# Mutating a minibinder against a Salinisphaera DUF302 protein

The target is a DUF302 domain-containing protein from an unclassified Salinisphaera, possibly just one domain of it.

Target sequence: MSQSATQRKRLPAGALTRALLSVVLATAVTACTQDPSAADLRYARSTDKPVADVMIDLELAITQENFAITARNNLGDPIRRRGHPDFPDAYIVSFCNLEYARRAIDIDPALMVYMPCKVTVLAQGETVLIQTYLLPEALAAEGAVGFAREVNSILRGIVDFAASGD

Starting binder: PPEFLKELEGYDPRDLQELFRLLQEARRSGGIDPETRKQIREVVKRLMPSSAGDEEDVRRFLSPFFQRAMGADPAEREFYYARYDQ

Predicted complex (target, then binder):
């Protein structure tokens, strides 16, 4: 119910009408905010540490969490050699733990598309960008939400450790 | 394993011993505090040559070294690498 344009604009002191309009506006503002349940699965940190320090700390964090590094992809060097000499340092580090992999597949095979776990490292001028892709937490399978949260806590910790200052 | 030991021959044994000690201390304490991380990083940088090719070789060496010193059960590690390195 609008404060009718004529009557409500001529009735500035209609306490019930003003209360209803205020509630509607507050509801509309709340409804316009993004629902965080559709959150971006990308987790990112930036640091002013050199790439070399980030890479050492990243490998320490991965090993500390009982993961094995299964691949290292240096993208920067090959791209520079292909005629892009100013291309920044860029790395992808893949890692796995077979028990987490087994649990994921038992809980929900769809989680395999997120395997192996990966962290990317990209130089961006004076900073370094460190990113990972989290498991989705809006899952229907029994136990999948709890598992995804457990793994995501570890992944965030790895990225945070690699990005943290001394 | 004999291949890992052969790779150690190219590095200063005092730096390797210090790295192993720091990683063992981290394992015993259940984590890596900021000061220990800095000490580990300083030793790793002394092990790394300035050339990009040699740096990649050192990084490839370091992950198994870290795992032997503070990482998972050897049986789990061996199984994981063997299946994934195909």
């Amino acid at each position: 119910m609008s404060q009718s344009a004529t009557q409500r604009k001529r009735l500035p002191a209609g306490a019930l009408t003003r209360a209803l309009l205020s509630v509607v506006l507050a509801t509309a503002v709340t409804a316009c905010t993004q629902d965080p349940s559709a959150a971006d699965l990308r987790y990112a940190r930036s640091t002013d540490k050199p790439v070399a320090d980030v890479m050492i700390d990243l490998e320490l964090a991965i090993t500390q969490e009982n993961f094995a590094i299964t691949a290292r992809n240096n993208l920067g060097d090959p791209i520079r050699r292909r005629g892009h000499p100013d291309f920044p340092d860029a790395y992808i580090v893949s890692f796995c733990n077979l028990e987490y992999a087994r649990r994921a597949i038992d809980i929900d095979p769809a989680l395999m598309v997120y395997m192996p776990c990966k962290v990317t490292v990209l130089a961006q001028g004076e900073t370094v960008l460190i990113q990972t892709y989290l498991l989705p937490e809006a899952l229907a399978a029994e136990g999948a939400v709890g598992f995804a949260r457990e793994v995501n806590s570890i992944l965030r910790g790895i990225v945070d450790f690699a990005a943290s200052g001394d | 394993p004999p291949e890992f030991l052969k790779e150690l021959e190219g590095y200063d044994p005092r730096d390797l011993q210090e790295l192993f000690r720091l990683l063992q201390e981290a394992r015993r304490s259940g984590g890596i505090d900021p000061e220990t991380r800095k000490q580990i990083r300083e030793v790793v940088k002394r092990l790394m040559p300035s050339s990009a090719g040699d740096e990649e070789d050192v990084r490839r060496f370091l992950s198994p070294f870290f795992q032997r010193a503070m990482g998972a059960d050897p049986a789990e590690r061996e199984f994981y690498y063997a299946r994934y390195d195909q």

Every structure and change in binding described here is computed, not measured.

## Variant 1

The binder receives valine in place of Ile40, glutamate in place of Arg41 and alanine in place of Phe66. Ile40 and Phe66 rest against the target's Leu60, while Arg41, in binder helix 3, forms salt bridges with target Asp53, Asp57 and Asp166.

Predicted affinity falls sharply, and no reliable pose emerges. Glutamate probably repels the aspartates, and the smaller side chains may cover Leu60 poorly. The starting design remains the baseline, the best so far.

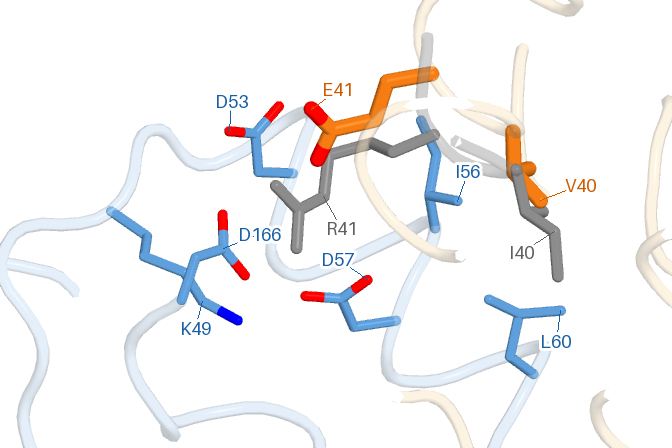
Glu41 and Val40 on the baseline pose near target Asp53, Asp57 and Leu60, with old side chains gray, new ones orange and target residues blue. These views use one predicted model apiece and draw its polar contacts as dashes; some don't hold up in repeat predictions, and the text doesn't count them.

## Variant 2

Here glutamine stands in place of Gly71, which grazes target Asn66, and valine in place of Tyr80, which lies against target Ala68 and Cys96 through Leu98.

Predicted affinity is essentially unchanged, and the baseline stays. Gln71 only brushes the target and Val80 has no lasting contact, suggesting the tyrosine is dispensable.

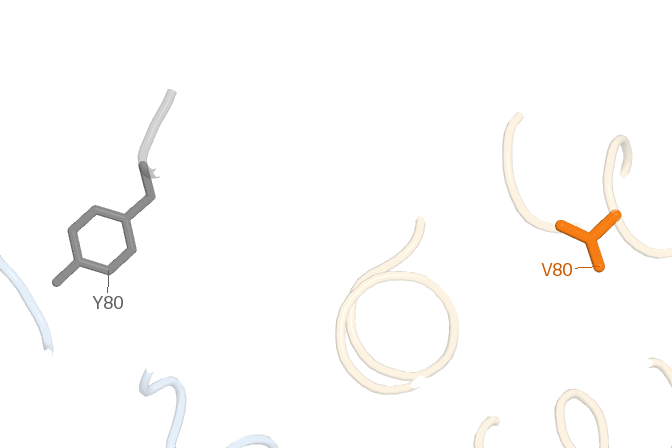
Valine in place of Tyr80, with no target residue close enough to draw.

## Variant 3

This variant has alanine in place of Pro34, tyrosine in place of Arg60 and proline in place of Phe66. The first two skim target Asp166 and Arg72, respectively; Phe66 covers target Glu59, Leu60 and Thr63.

Predicted affinity falls, so the baseline holds. Ala34 meets target Asp166, but the pose shifts and Tyr60 and Pro66 make no stable contact. Proline, lacking a backbone NH, may distort helix 4.

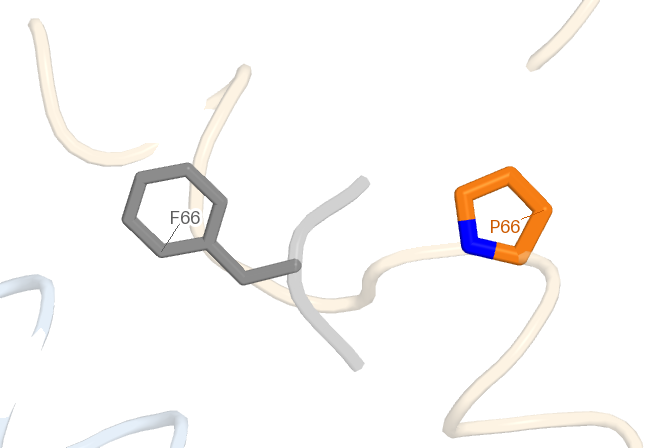
Proline in place of Phe66, with no target residue in drawing range.

## Variant 4

The mutations are proline in place of the salt-bridging Arg41, isoleucine in place of Phe79, which touches target Leu98, and glutamine in place of Asp85, which grazes target Thr70.

Predicted affinity falls steeply, leaving the pose uncertain and the baseline unchanged. Proline removes a positive charge and could also kink helix 3.

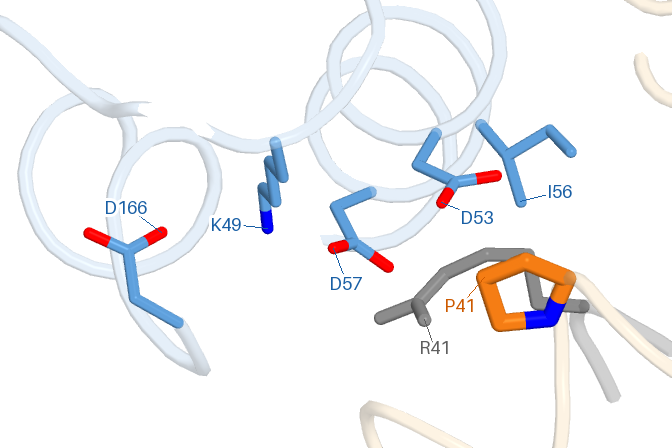
Proline in place of Arg41, by target Asp53, Asp57 and Asp166.

## Variant 5

Helix 3 takes isoleucine in place of Arg37 and leucine in place of Lys45. Arg37 pairs with target Asp166 and hydrogen-bonds to target Ser164 and the backbone of Phe161 and Gly165. Lys45 pairs with target Asp53.

The baseline stays, as predicted affinity falls sharply and no dependable pose appears. Hydrocarbon side chains cannot supply these polar bonds, a likely cause.

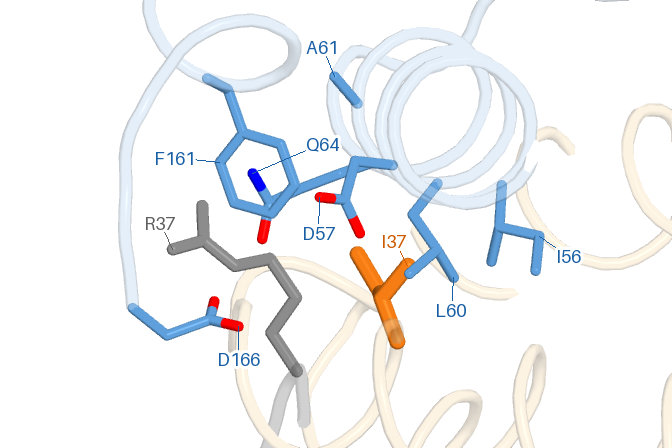
Ile37 on the baseline pose, near target Asp57, Phe161 and Asp166.

## Variant 6

Next come leucine in place of Met70, lysine in place of Ala72 and glutamine in place of Glu76. Met70 sits against target Leu60 and Thr63, Ala72's backbone bonds to target Asn66, and Glu76 brushes target Asn66 and Asn97.

Predicted affinity rises, making this the baseline. Leu70 additionally reaches target Gln64, and Lys72 keeps the backbone bond. Gln76 meets target Asn97 and bonds to the backbone of Leu98. Its amide can donate hydrogen bonds, unlike a carboxylate, which may contribute.

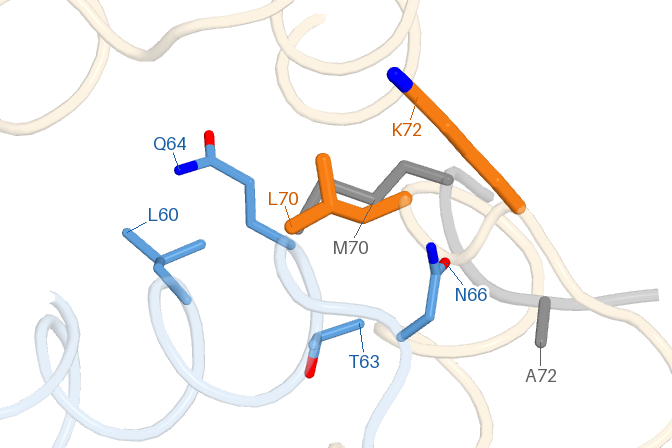
Leu70 and Lys72, with target Leu60, Thr63, Gln64 and Asn66.

## Variant 7

The binder gets isoleucine in place of Arg37, threonine in place of Arg41 and asparagine in place of Leu70. The arginines engage the target's aspartates, and Leu70 covers target Leu60.

Predicted affinity falls far below the baseline, which is kept. No convincing pose forms, plausibly because both charge pairing and nonpolar packing suffer.

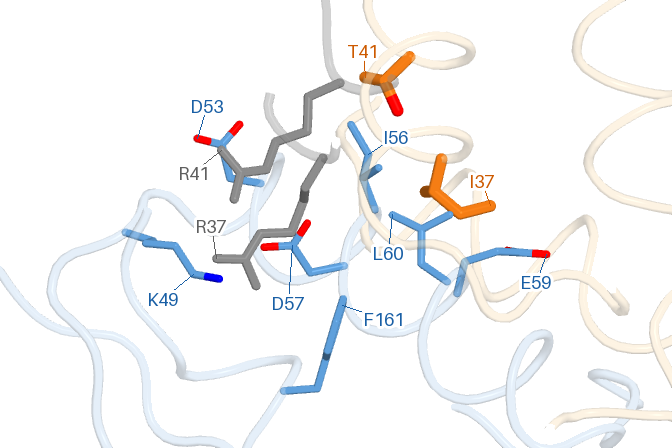
Ile37 and Thr41 on the baseline pose, near target Asp53, Asp57 and Phe161.

## Variant 8

Glutamate goes in place of Arg37, partner of target Asp57 and Asp166, and isoleucine in place of Ala75, which skims target Leu98.

Predicted affinity falls heavily, with no trustworthy pose, and the baseline stands. Reversing the charge beside aspartates is the likelier culprit.

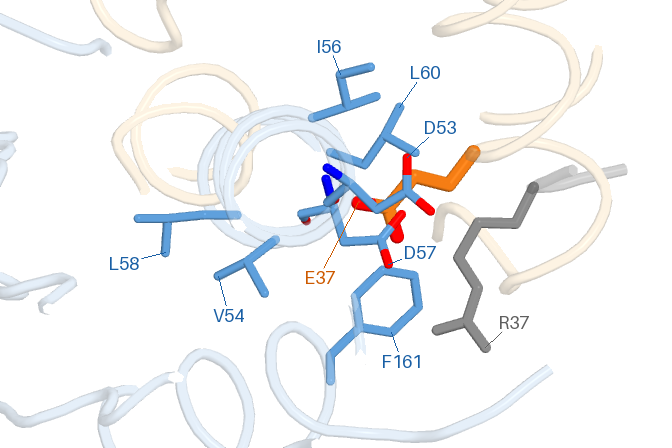
Glu37 on the baseline pose, near target Asp53, Asp57 and Phe161.

## Variant 9

This variant carries isoleucine in place of Gln67, histidine in place of Leu70 and histidine in place of Tyr80. Gln67 lightly touches target Thr63, Phe67 and Ala68. Leu70 spans target Leu60, Thr63 and Gln64, and Tyr80 now contacts target Ala68 and Ile69.

Predicted affinity falls sharply, and nothing is kept. Ile67 settles against target Thr63 and Ala68, but His80 only grazes Ala68 and His70 retains just Gln64. A polar ring may suit this partly nonpolar patch less than leucine does.

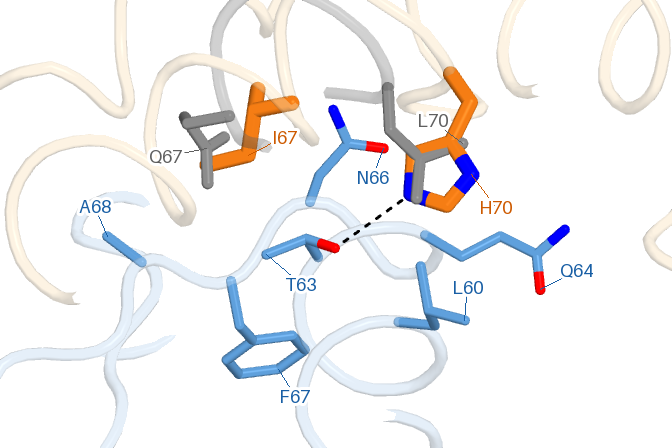
His70 and Ile67, with target Leu60, Thr63, Gln64 and Ala68.

## Variant 10

Now tryptophan appears in place of Arg59, methionine in place of Phe66 and tyrosine in place of Phe79. Arg59 lies against target Arg72, Phe66 against target Glu59 and Leu60, and Phe79 against target Ala68, Thr70, Cys96 and Leu98.

Predicted affinity rises, and all three mutations enter the baseline. Trp59 spans target Ile56, Glu59 and Arg72, while Met66 and Tyr79 largely preserve the old contacts. A broad, neutral ring may be a better neighbor for the target's arginine than another positive charge.

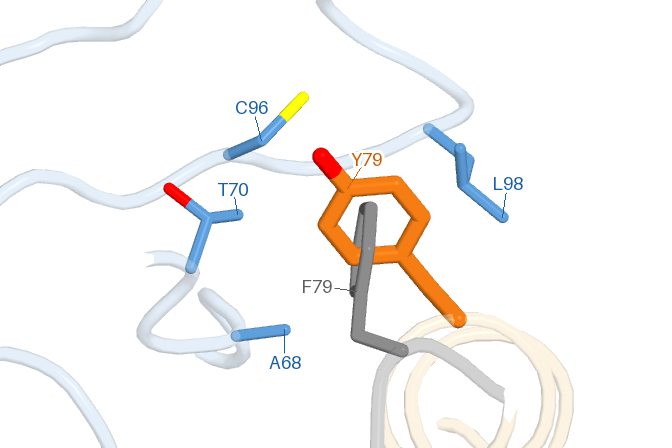
Tyrosine in place of Phe79, with target Ala68, Thr70, Cys96 and Leu98.

## Variant 11

The mutations are lysine in place of Glu9, in a loop, and serine in place of Ala82, in helix 5. Neither old residue steadily touches the target.

Predicted affinity rises, and the baseline adopts both. The new residues also stay off the target, although binder Tyr80 trades target Ile69 for Thr70, Cys96 and Leu98. The contacts offer no clear explanation.

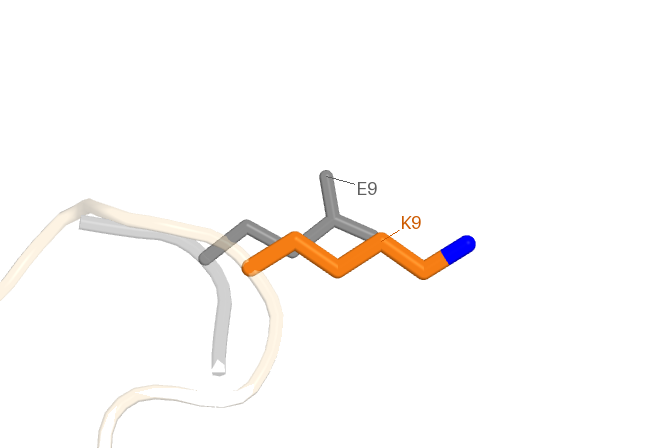
Lysine in place of Glu9, with no target residue near enough to show.

## Variant 12

The binder takes arginine in place of Leu5, phenylalanine in place of Ala69 and leucine in place of Arg83, all positions without lasting target contact.

Predicted affinity falls, and the baseline is retained. Only Leu83 reaches the target, brushing Ile69 and Thr70, while binder Ile32 loses target Phe161. The cause is unclear and could lie in the binder's own packing.

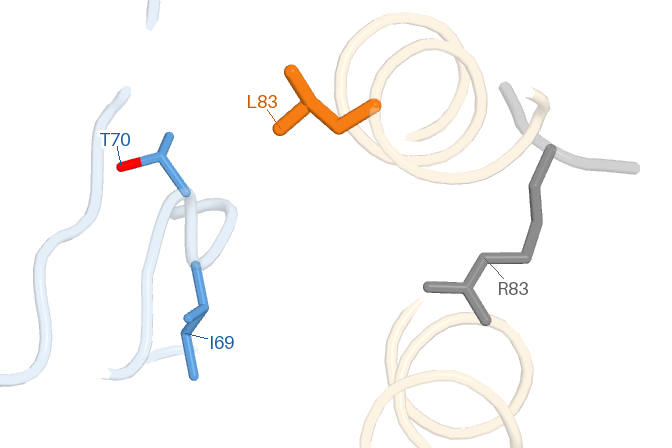
Leucine in place of Arg83, near target Ile69 and Thr70.

## Variant 13

This variant combines alanine in place of Pro49, isoleucine in place of Gly71 and leucine in place of Arg83. Only Gly71 approaches the target, at Thr63 and Asn66.

Predicted affinity falls, leaving the baseline as it is. Ile71 rests on target Thr63, but binder Tyr81 loses target Ala68 and Ile69. Removing proline might loosen its loop, though nothing isolates that effect.

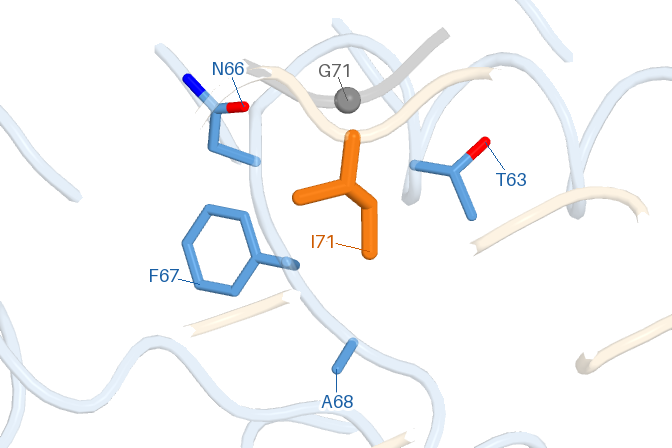
Isoleucine in place of Gly71, by target Thr63 and Asn66.

## Variant 14

Here isoleucine is in place of Arg41, serine in place of Ala75 and phenylalanine in place of Gln76. Arg41 bridges the target's aspartates, Ala75 skims target Leu98, and Gln76 bonds to that leucine's backbone.

Predicted affinity falls steeply, the pose is unresolved, and the baseline stays. Losing the polar groups at 41 and 76 probably matters most.

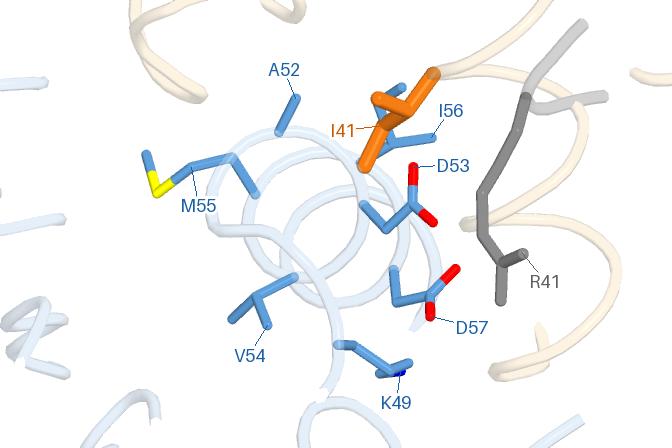
Ile41 on the baseline pose, near target Asp53, Ile56 and Asp57.

## Variant 15

The binder receives glutamate in place of Ile40, alanine in place of Glu55 and histidine in place of Leu70. These touch target Leu60, Tyr91 (faintly), and Thr63 and Gln64, respectively.

Predicted affinity falls sharply, without a credible pose, so the baseline continues. Burying a carboxylate against leucine is probably costly, and His70 may add to the penalty.

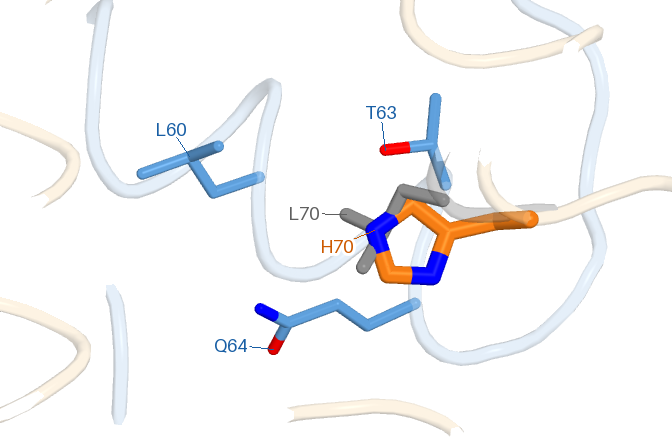
Histidine in place of Leu70, with target Leu60, Thr63 and Gln64.

## Variant 16

Next are lysine in place of Pro34, proline in place of Arg41 and phenylalanine in place of Leu70. Pro34 grazes target Asp166, Arg41 pairs with it and neighboring aspartates, and Leu70 meets target Thr63 and Gln64.

Predicted affinity falls heavily, and the baseline is kept. As with every earlier replacement of Arg41, no reliable pose emerges, which points to its salt bridges.

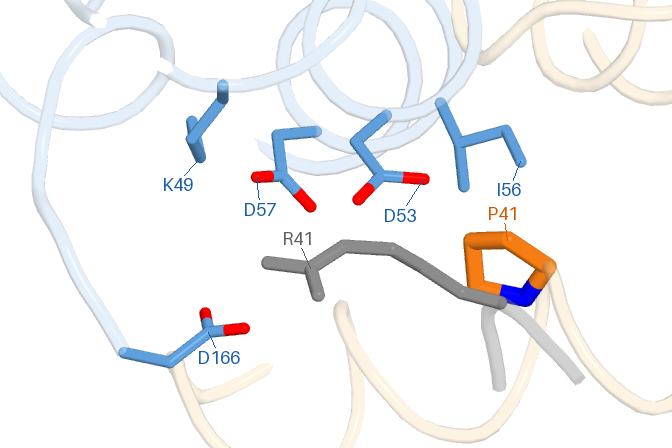
Pro41 on the baseline pose, near target Asp53, Asp57 and Asp166.

## Variant 17

This variant has isoleucine in place of Gly71, alanine in place of Tyr80 and leucine in place of Arg83. Gly71 skims target Thr63 and Asn66, Tyr80 covers target Ala68, Thr70, Cys96 and Leu98, and Arg83 has no stable partner.

Predicted affinity rises, giving a new baseline. On the target, Ile71 meets Thr63, Ala80 keeps Ala68, and Leu83 reaches Thr70. Variant 13 shares Ile71 and Leu83, so the difference lies in shrinking Tyr80, keeping Pro49, or both. Alanine may let helix 5 settle closer.

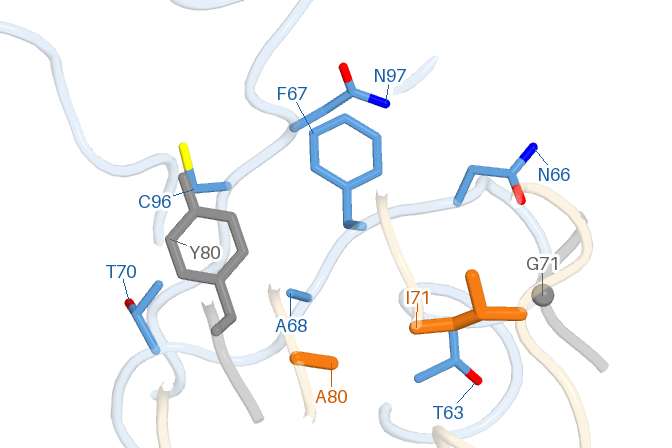
Ala80 and Ile71, with target Thr63, Ala68, Thr70 and Cys96.

## Variant 18

The mutations are alanine in place of Gln24, serine in place of Gln67 and glutamate in place of Ala75. Only Gln67 holds the target, touching Thr63 and bonding to the backbone of Ile69.

Predicted affinity falls, and the baseline stands. Ala24 and Glu75 stay off the target. Ser67 merely brushes target Thr63, probably being too short to reach Ile69.

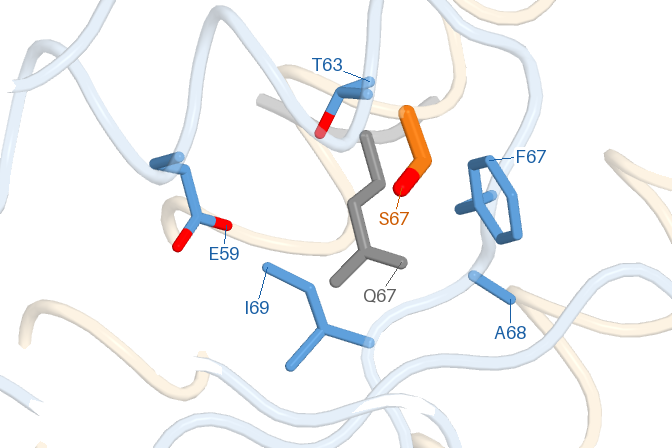
Serine in place of Gln67, near target Thr63 and Ile69.

## What the target wants

Variant 17 is the best design, carrying the mutations of variants 6, 10, 11 and 17. Its modelled interface is confident, and its predicted affinity is far above that of the start.

Final binder: PPEFLKELKGYDPRDLQELFRLLQEARRSGGIDPETRKQIREVVKRLMPSSAGDEEDVWRFLSPFMQRALIKDPAQREYAYSLYDQ

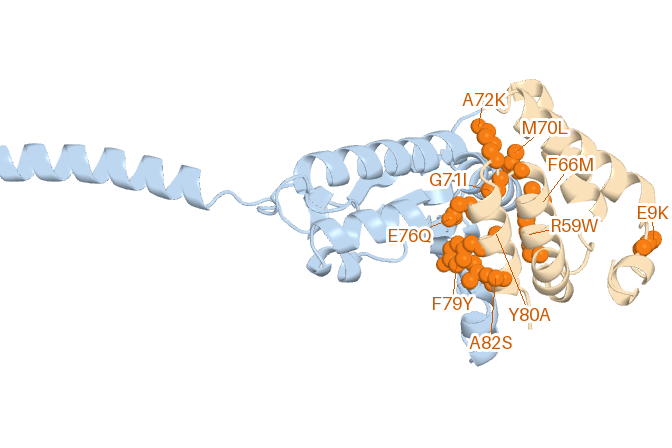
The final complex, target pale blue and binder pale orange, with mutated side chains as orange spheres.

The predictions favor arginines at binder positions 37 and 41, supported by Lys45, facing the target's Asp53, Asp57 and Asp166. Every variant replacing either arginine loses a reliable pose, although neither is mutated alone.

Around target Ile56, Leu60 and Thr63, they favor nonpolar side chains: the binder's Ile32, Ile40, Val44, Trp59, Leu70 and Ile71. Binder Gln67 and Gln76 supply amides that reach the target's backbone. Near target Ala68, Thr70 and Leu98, the favored combination is an aromatic residue at binder position 79, a small one at 80 and leucine at 83.

The predictions argue against acidic or uncharged residues at binder positions 37 and 41, proline within the contacting helices, polar residues at 40 or 70, and a short side chain at 67. Because mutations always come in groups, each preference remains an inference.